Engineer: The target is an RCK C-terminal domain-containing protein from Actinomycetes: MEVEQTVLPGIGLRHEFTTRSGRRIGIVSHRTGRRDLVIYDPDDPDRACETVKLNDEEADALVELLGAPRIVQRLNALHRDVEGLVSLQLPIPSGSRYDGRPMGDARVRTRTGASIVAVVRSGQVVASPGPEFVLAGDDVVVVVGSPESTAAVADIFSHG

The starting design is a 63-residue minibinder: GARARLYRNIRRFDILKAEVLQEEIDRARRAGTRAGRRFAARLEVIRANTLRNIRELEELLRQ

Backbone model:
């Protein structure tokens, strides 16, 4: 994939590329920090058919939404590089004992030896949590350990 | 025993995790944008927590 860069005097930079499906996409990075997302007409690639203006917060959200899934996949796959480890994703049921409670209340390492390495909330990875992290219903806890230790964690979150 | 082996394996996993996070931090910073720098800063918090977990596992293994 080749990215083209154009200097826009007085404005900023424009970066453009073409997707594998043939759609030309551009980003105009203004010196003020604003981003314009430009989608070009598939029948006239020099003509923009849609432009979306993004403020700093919206651009941050887009970067996280686009970047986080790759990082999650890389992190989840790491257990394959260490003999004897498995990864288990455990949903926290809404209304369960741990809904609204600090993660440390489950005492996962002490009780099982396994490690909680991430929490996924609303499709995004929440920071690698310490024991003070407050769990919420519909969170998915990512656990790494032996097959036996991860099964024990599943029991903890099912029964308490 | 089995607990110590588990801790050694999780420590190795966390070392690999810190390396992946550093690569993604570097990638986000290479964008040269405010959004990239803010994303990198969030990943740095995750990496710092990972390093803390490595130190805790090392302490547990010393016991």
């Amino acid at each position: 994939m080749e990215v083209e860069q154009t200097v826009l005097p007085g404005i900023g930079l424009r970066h453009e590329f073409t997707t594998r499906s043939g759609r030309r996409i551009g980003i105009v990075s203004h010196r003020t920090g604003r981003r314009d997302l430009v989608i070009y007409d598939p029948d006239d690639p020099d003509r923009a058919c849609e432009t979306v203006k993004l403020n700093d917060e919206e651009a941050d959200a887009l970067v996280e939404l686009l970047g986080a899934p790759r990082i999650v996949q890389r992190l989840n796959a790491l257990h394959r590089d260490v003999e004897g480890l498995v990864s288990l994703q455990l949903p926290i049921p809404s209304g369960s004992r741990y809904d609204g409670r600090p993660m440390g209340d489950a005492r996962v390492r002490t009780r099982t030896g396994a490690s909680i390495v991430a929490v996924v909330r609303s499709g995004q990875v929440v920071a690698s949590p310490g024991p003070e992290f407050v769990l919420a219903g519909d969170d998915v806890v990512v656990v790494v350990g032996s097959p036996e230790s991860t099964a024990a964690v599943a029991d903890i979150f099912s029964h308490g | 025993g089995a607990r110590a082996r588990l801790y050694r394996n999780i420590r190795r996993f966390d070392i690999l995790k810190a390396e992946v996070l550093q690569e993604e931090i570097d990638r986000a910073r290479r964008a040269g944008t405010r959004a990239g720098r803010r994303f990198a800063a969030r990943l740095e918090v995750i990496r710092a927590n990972t390093l803390r977990n490595i130190r805790e596992l090392e302490e547990l293994l010393r016991q």

Where does it sit?

Analyst: Its two helices cover a hydrophobic patch that includes target L78, L85, V117 and V144, flanked by basic R70, R74 and R109 and acidic D60 and E64. All structures and binding effects here are computed from a model's assessment of the interface, not measured.

Engineer: What do R12Q and F13I do? Binder R12 touches target V82, while F13 nestles among target L78, H79, L85, V117 and V144.

Analyst: Predicted affinity decreases sharply, and the mutant cannot be placed reliably. Isoleucine may underfill the phenylalanine's pocket, though R12Q could contribute.

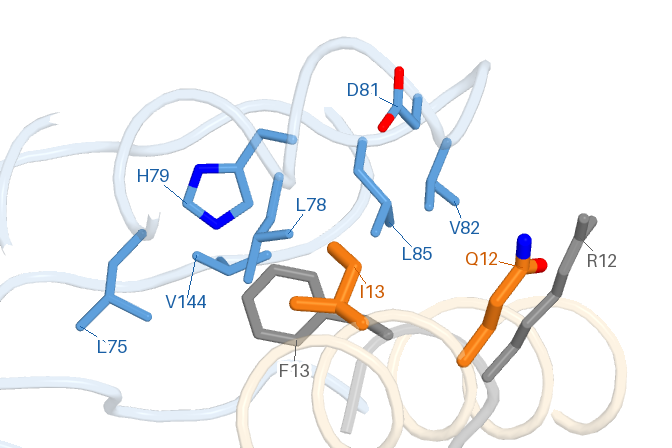
Binder F13I and R12Q, old side chains gray and new orange, with target L78, V82 and L85 in blue. Each close-up shows one of several predicted models, with close polar atoms joined by dashes; the description keeps to bonds found in a majority of the models.

Engineer: And R12L with V20W, where valine lies against target R74 and L78?

Analyst: Predicted affinity is about unchanged, so the start remains the running best. L12 still touches target V82, and W20 meets target I71 and R74. Binder E23 and E24 lose their salt bridges to R74, perhaps cancelling any packing gain.

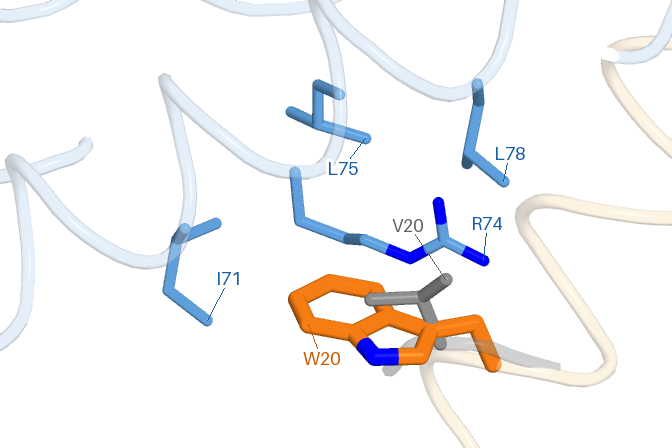
Binder V20W beside target I71, R74 and L78.

Engineer: What about L43R and E56K? The leucine touches target I71, and the glutamate pairs with target R109.

Analyst: This mutant is far less likely to bind, by the model, and has no dependable placement. Charge in a hydrophobic contact or repulsion from R109 could be responsible.

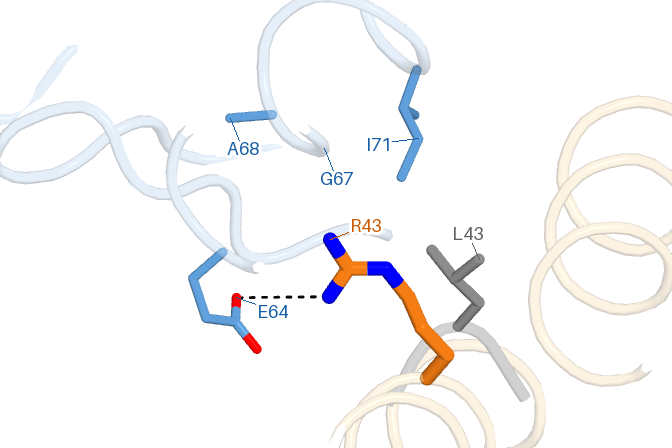
Binder L43R near target E64, G67 and I71.

Engineer: T33W and R34Y? Binder loop residue T33 touches target R35, and binder R34 pairs with target D56.

Analyst: They come out level in the prediction and are not kept. W33 rests on target I27 and R35, while Y34 only grazes R35. Added packing may offset the lost salt bridge.

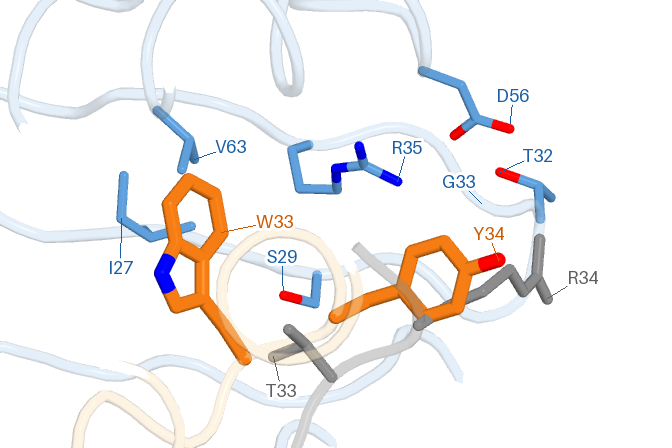
Binder T33W and R34Y with target I27, R35 and D56.

Engineer: Suppose T33Q comes with N9R. Binder N9 touches target V82 and L85 and hydrogen-bonds to the target's E83 backbone.

Analyst: Predicted affinity increases, making this the running best. R9 keeps that backbone bond and lies along target V82 and G84, Q33 hydrogen-bonds to target H15, and binder R38 pairs with target D56. Arginine may suit the acidic loop around E83, but either mutation could account for the gain.

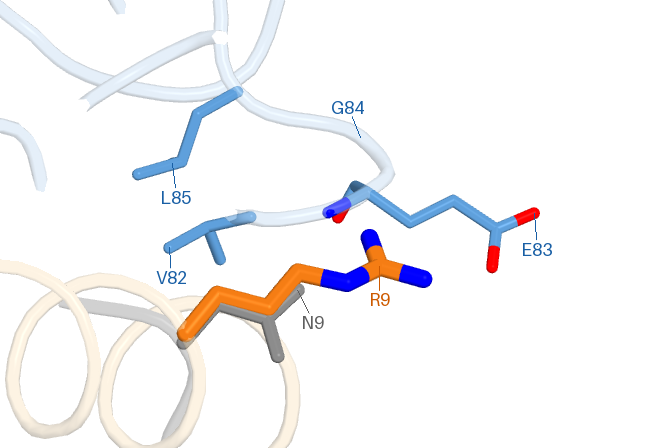
Binder N9R beside target V82, E83 and G84.

Engineer: How about E24F and A35L? E24 forms salt bridges with target R70 and R74 and touches I71; A35 only skims the surface around target V63.

Analyst: The mutant comes out behind in the prediction. F24 contacts target I71 and R74, and L35 meets target V63. That packing probably fails to repay the lost charge pairing.

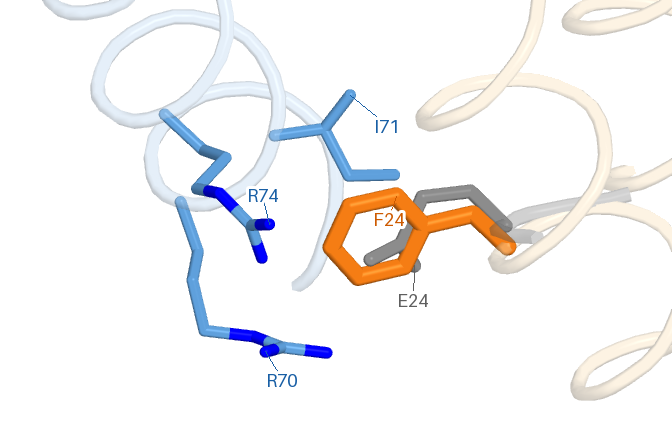
Binder E24F with target R70, I71 and R74.

Engineer: F13M in the hydrophobic pocket, plus E23I, where the glutamate pairs with target R74?

Analyst: Predicted affinity decreases greatly, leaving no trustworthy structure. Flexible methionine may replace a flat ring poorly, although removing the acid could also matter.

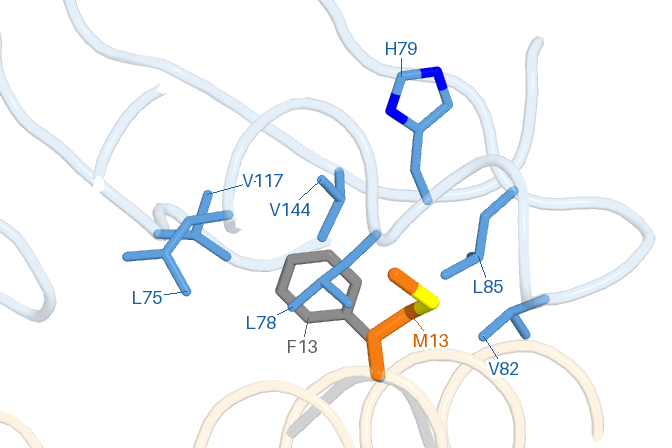
Binder F13M laid onto the earlier design's pose, among target L78, L85 and V144.

Engineer: What of F13W with L6M? Binder L6 lies over target G113, G145 and S146.

Analyst: The mutant is less likely to bind, by the model. Both new residues keep the old partners, so those contacts don't explain it. Tryptophan may crowd the pocket, and binder R38 now approaches the like-charged target R35.

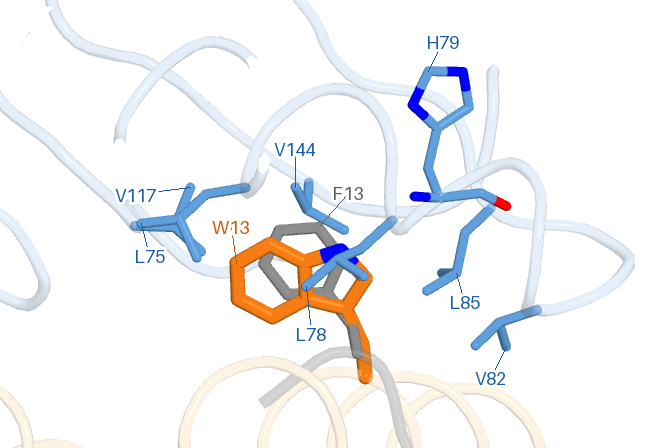
Binder F13W among target L78, H79, V117 and V144.

Engineer: K17R and F39L? K17 touches target L75 and hydrogen-bonds to target S128 and the V117 backbone. F39 covers target V63, E64, G67 and I71.

Analyst: Predicted affinity holds roughly steady, and neither is kept. R17 lies against target L75, L78 and V117 without those hydrogen bonds. L39 hardly reaches I71, suggesting that the ring at 39 is dispensable.

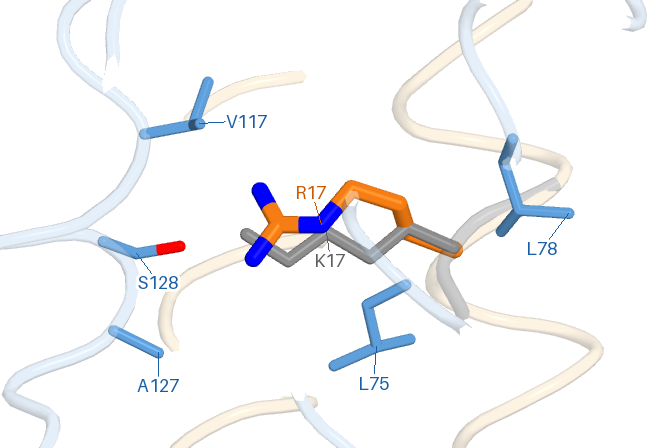
Binder K17R near target L75, V117 and S128.

Engineer: And V20E alone? The valine now contacts target R74, L75 and L78.

Analyst: It comes out ahead in the prediction and becomes the running best. E20 forms a salt bridge with R74 while still touching L75. An acid seems well placed here, even though binder E23 lets go of R74 and binder E24 of target R70.

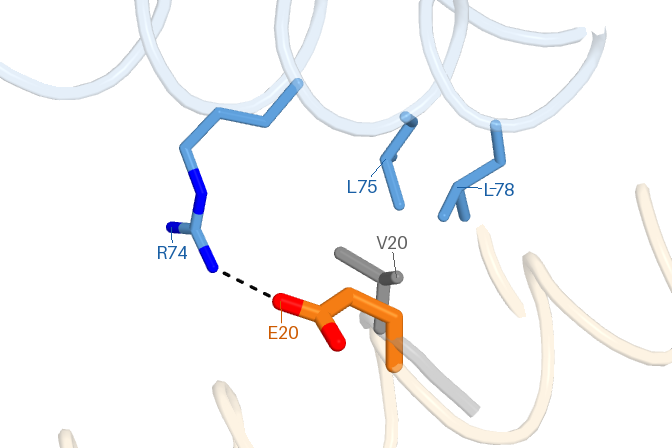
Binder V20E beside target R74, L75 and L78.

Engineer: A35H with F39V? At this point A35 grazes target D60, and F39 touches target G67.

Analyst: The mutant is about as likely to bind, by the model, so the running best stands. H35 hydrogen-bonds to D60 and touches target V63, while V39 has no lasting contact. The effects may cancel, or both may be small.

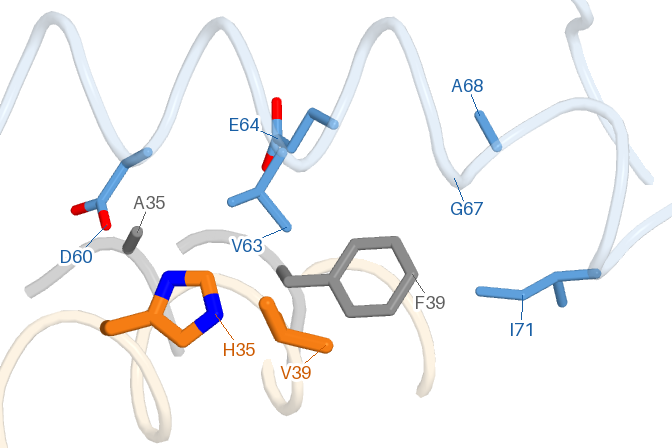
Binder A35H and F39V with target D60, V63 and G67.

Engineer: What does K17Y do, with the lysine now touching only target L75?

Analyst: Predicted affinity decreases. Y17 reaches target I71, L75, L78 and A127, but binder E20 and L21 lose contact with L75. The ring may disturb its neighbours without finding a partner for its hydroxyl.

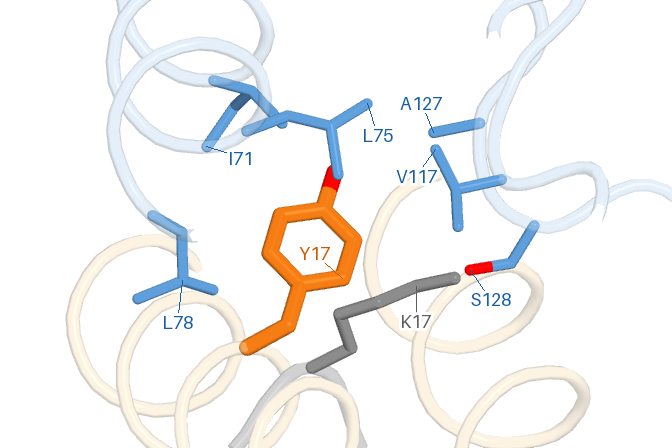
Binder K17Y among target I71, L75, L78 and A127.

Engineer: And K17Y together with I46A? I46, on the binder's second helix, rests on target A127.

Analyst: This pair comes out ahead in the prediction and is carried forward. Y17 now lies against target L75, L78, V117 and S128, hydrogen-bonding to the V117 and S128 backbones. A46 still touches A127, and its backbone bonds to S128. Since tyrosine alone falls behind, trimming residue 46 probably gives the ring room to settle. I46A alone is untested.

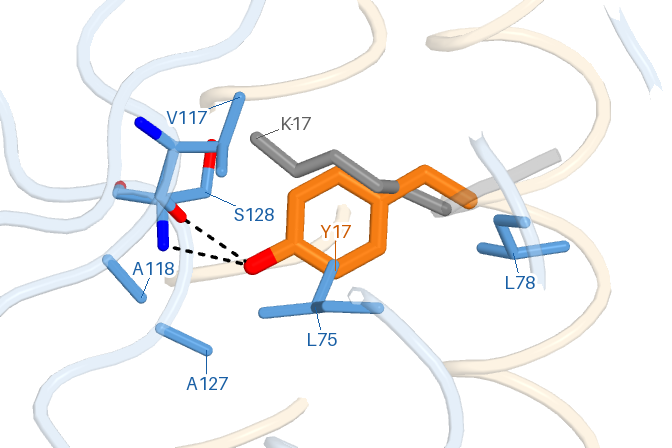
Binder K17Y with target L75, V117 and S128, the old binder laid onto the new pose.

Engineer: F39E and E56D? F39 currently touches target V63 and E64, and E56 pairs with target R109.

Analyst: The mutant is more likely to bind, by the model, and takes over as the running best. E39 makes no persistent contact, D56 keeps the salt bridge, and binder L60 gains contact with R109. The shorter acid may draw that helix end closer, but the mutations' effects cannot be separated.

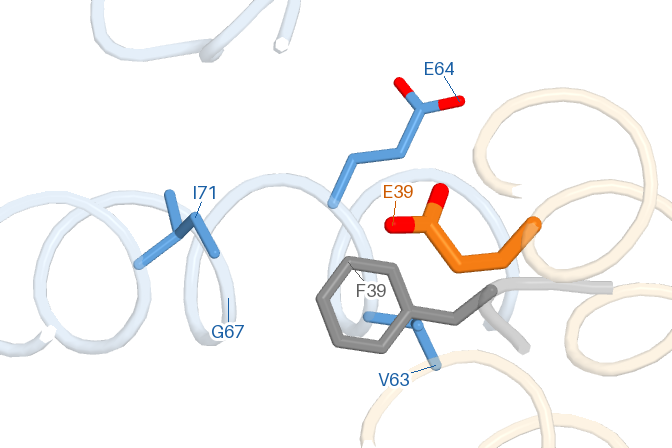
Binder F39E near target V63, E64 and I71.

Engineer: What about I10W and D56W? I10 sits against target A114 and S115, and D56 holds that bridge to R109.

Analyst: They come out far behind in the prediction, with no credible bound arrangement. Tryptophan may be too large at 10, and residue 56 loses its charge; either could be the cause.

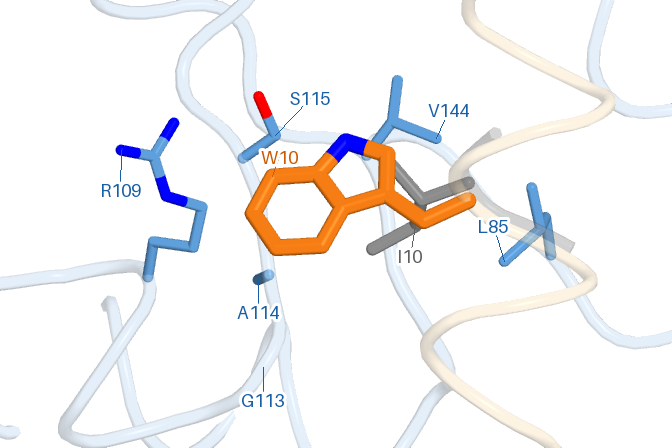
Binder I10W near target A114, S115 and V144.

Engineer: N49K and T50V? Both original residues hydrogen-bond to target S128.

Analyst: Predicted affinity decreases. K49 still touches S128 and pairs with target E132, but V50 only brushes S128, and the hydrogen bonds from binder 46, 49 and 50 disappear. The new salt bridge apparently cannot replace that network.

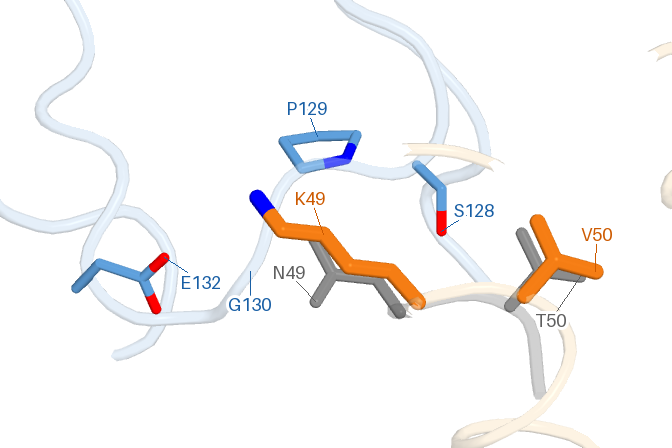
Binder N49K and T50V with target S128, P129 and E132.

Engineer: Which design is best overall?

Analyst: The one carrying N9R, K17Y, V20E, T33Q, F39E, I46A and E56D. It has a confidently modelled interface and comes out far ahead of the start in the prediction: GARARLYRRIRRFDILYAEELQEEIDRARRAGQRAGRREAARLEVARANTLRNIRDLEELLRQ

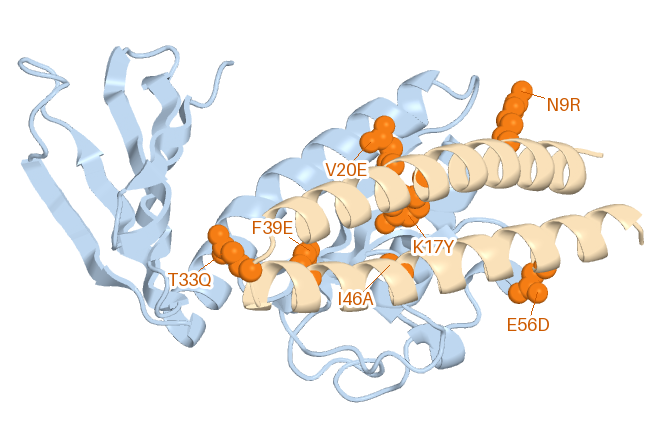
The whole final complex, target pale blue and binder pale orange, with side chains that differ from the start as orange spheres.

Engineer: What does this target want from a binder?

Analyst: The predictions favor a closely fitted hydrophobic core on the binder's first helix: L6, I10 and phenylalanine at 13. Beside it, they favor tyrosine at 17 bonding to the target backbone, provided a small residue such as alanine sits at 46, and polar N49 and T50 against target S128.

Around the rim, they favor complementary charge: glutamate at 20 for target R74, an acid at 56 for target R109, and possibly arginine at 9 by target E83. Binder R38 and R42 pair with target D60 and E64, while position 39 needs no large hydrophobe.

They disfavor replacing F13, adding bulk at 10 or charge at 43, and removing the acids at 24 and 56 or the hydrogen bonds to target S128, though each of these cautions rests on paired mutations.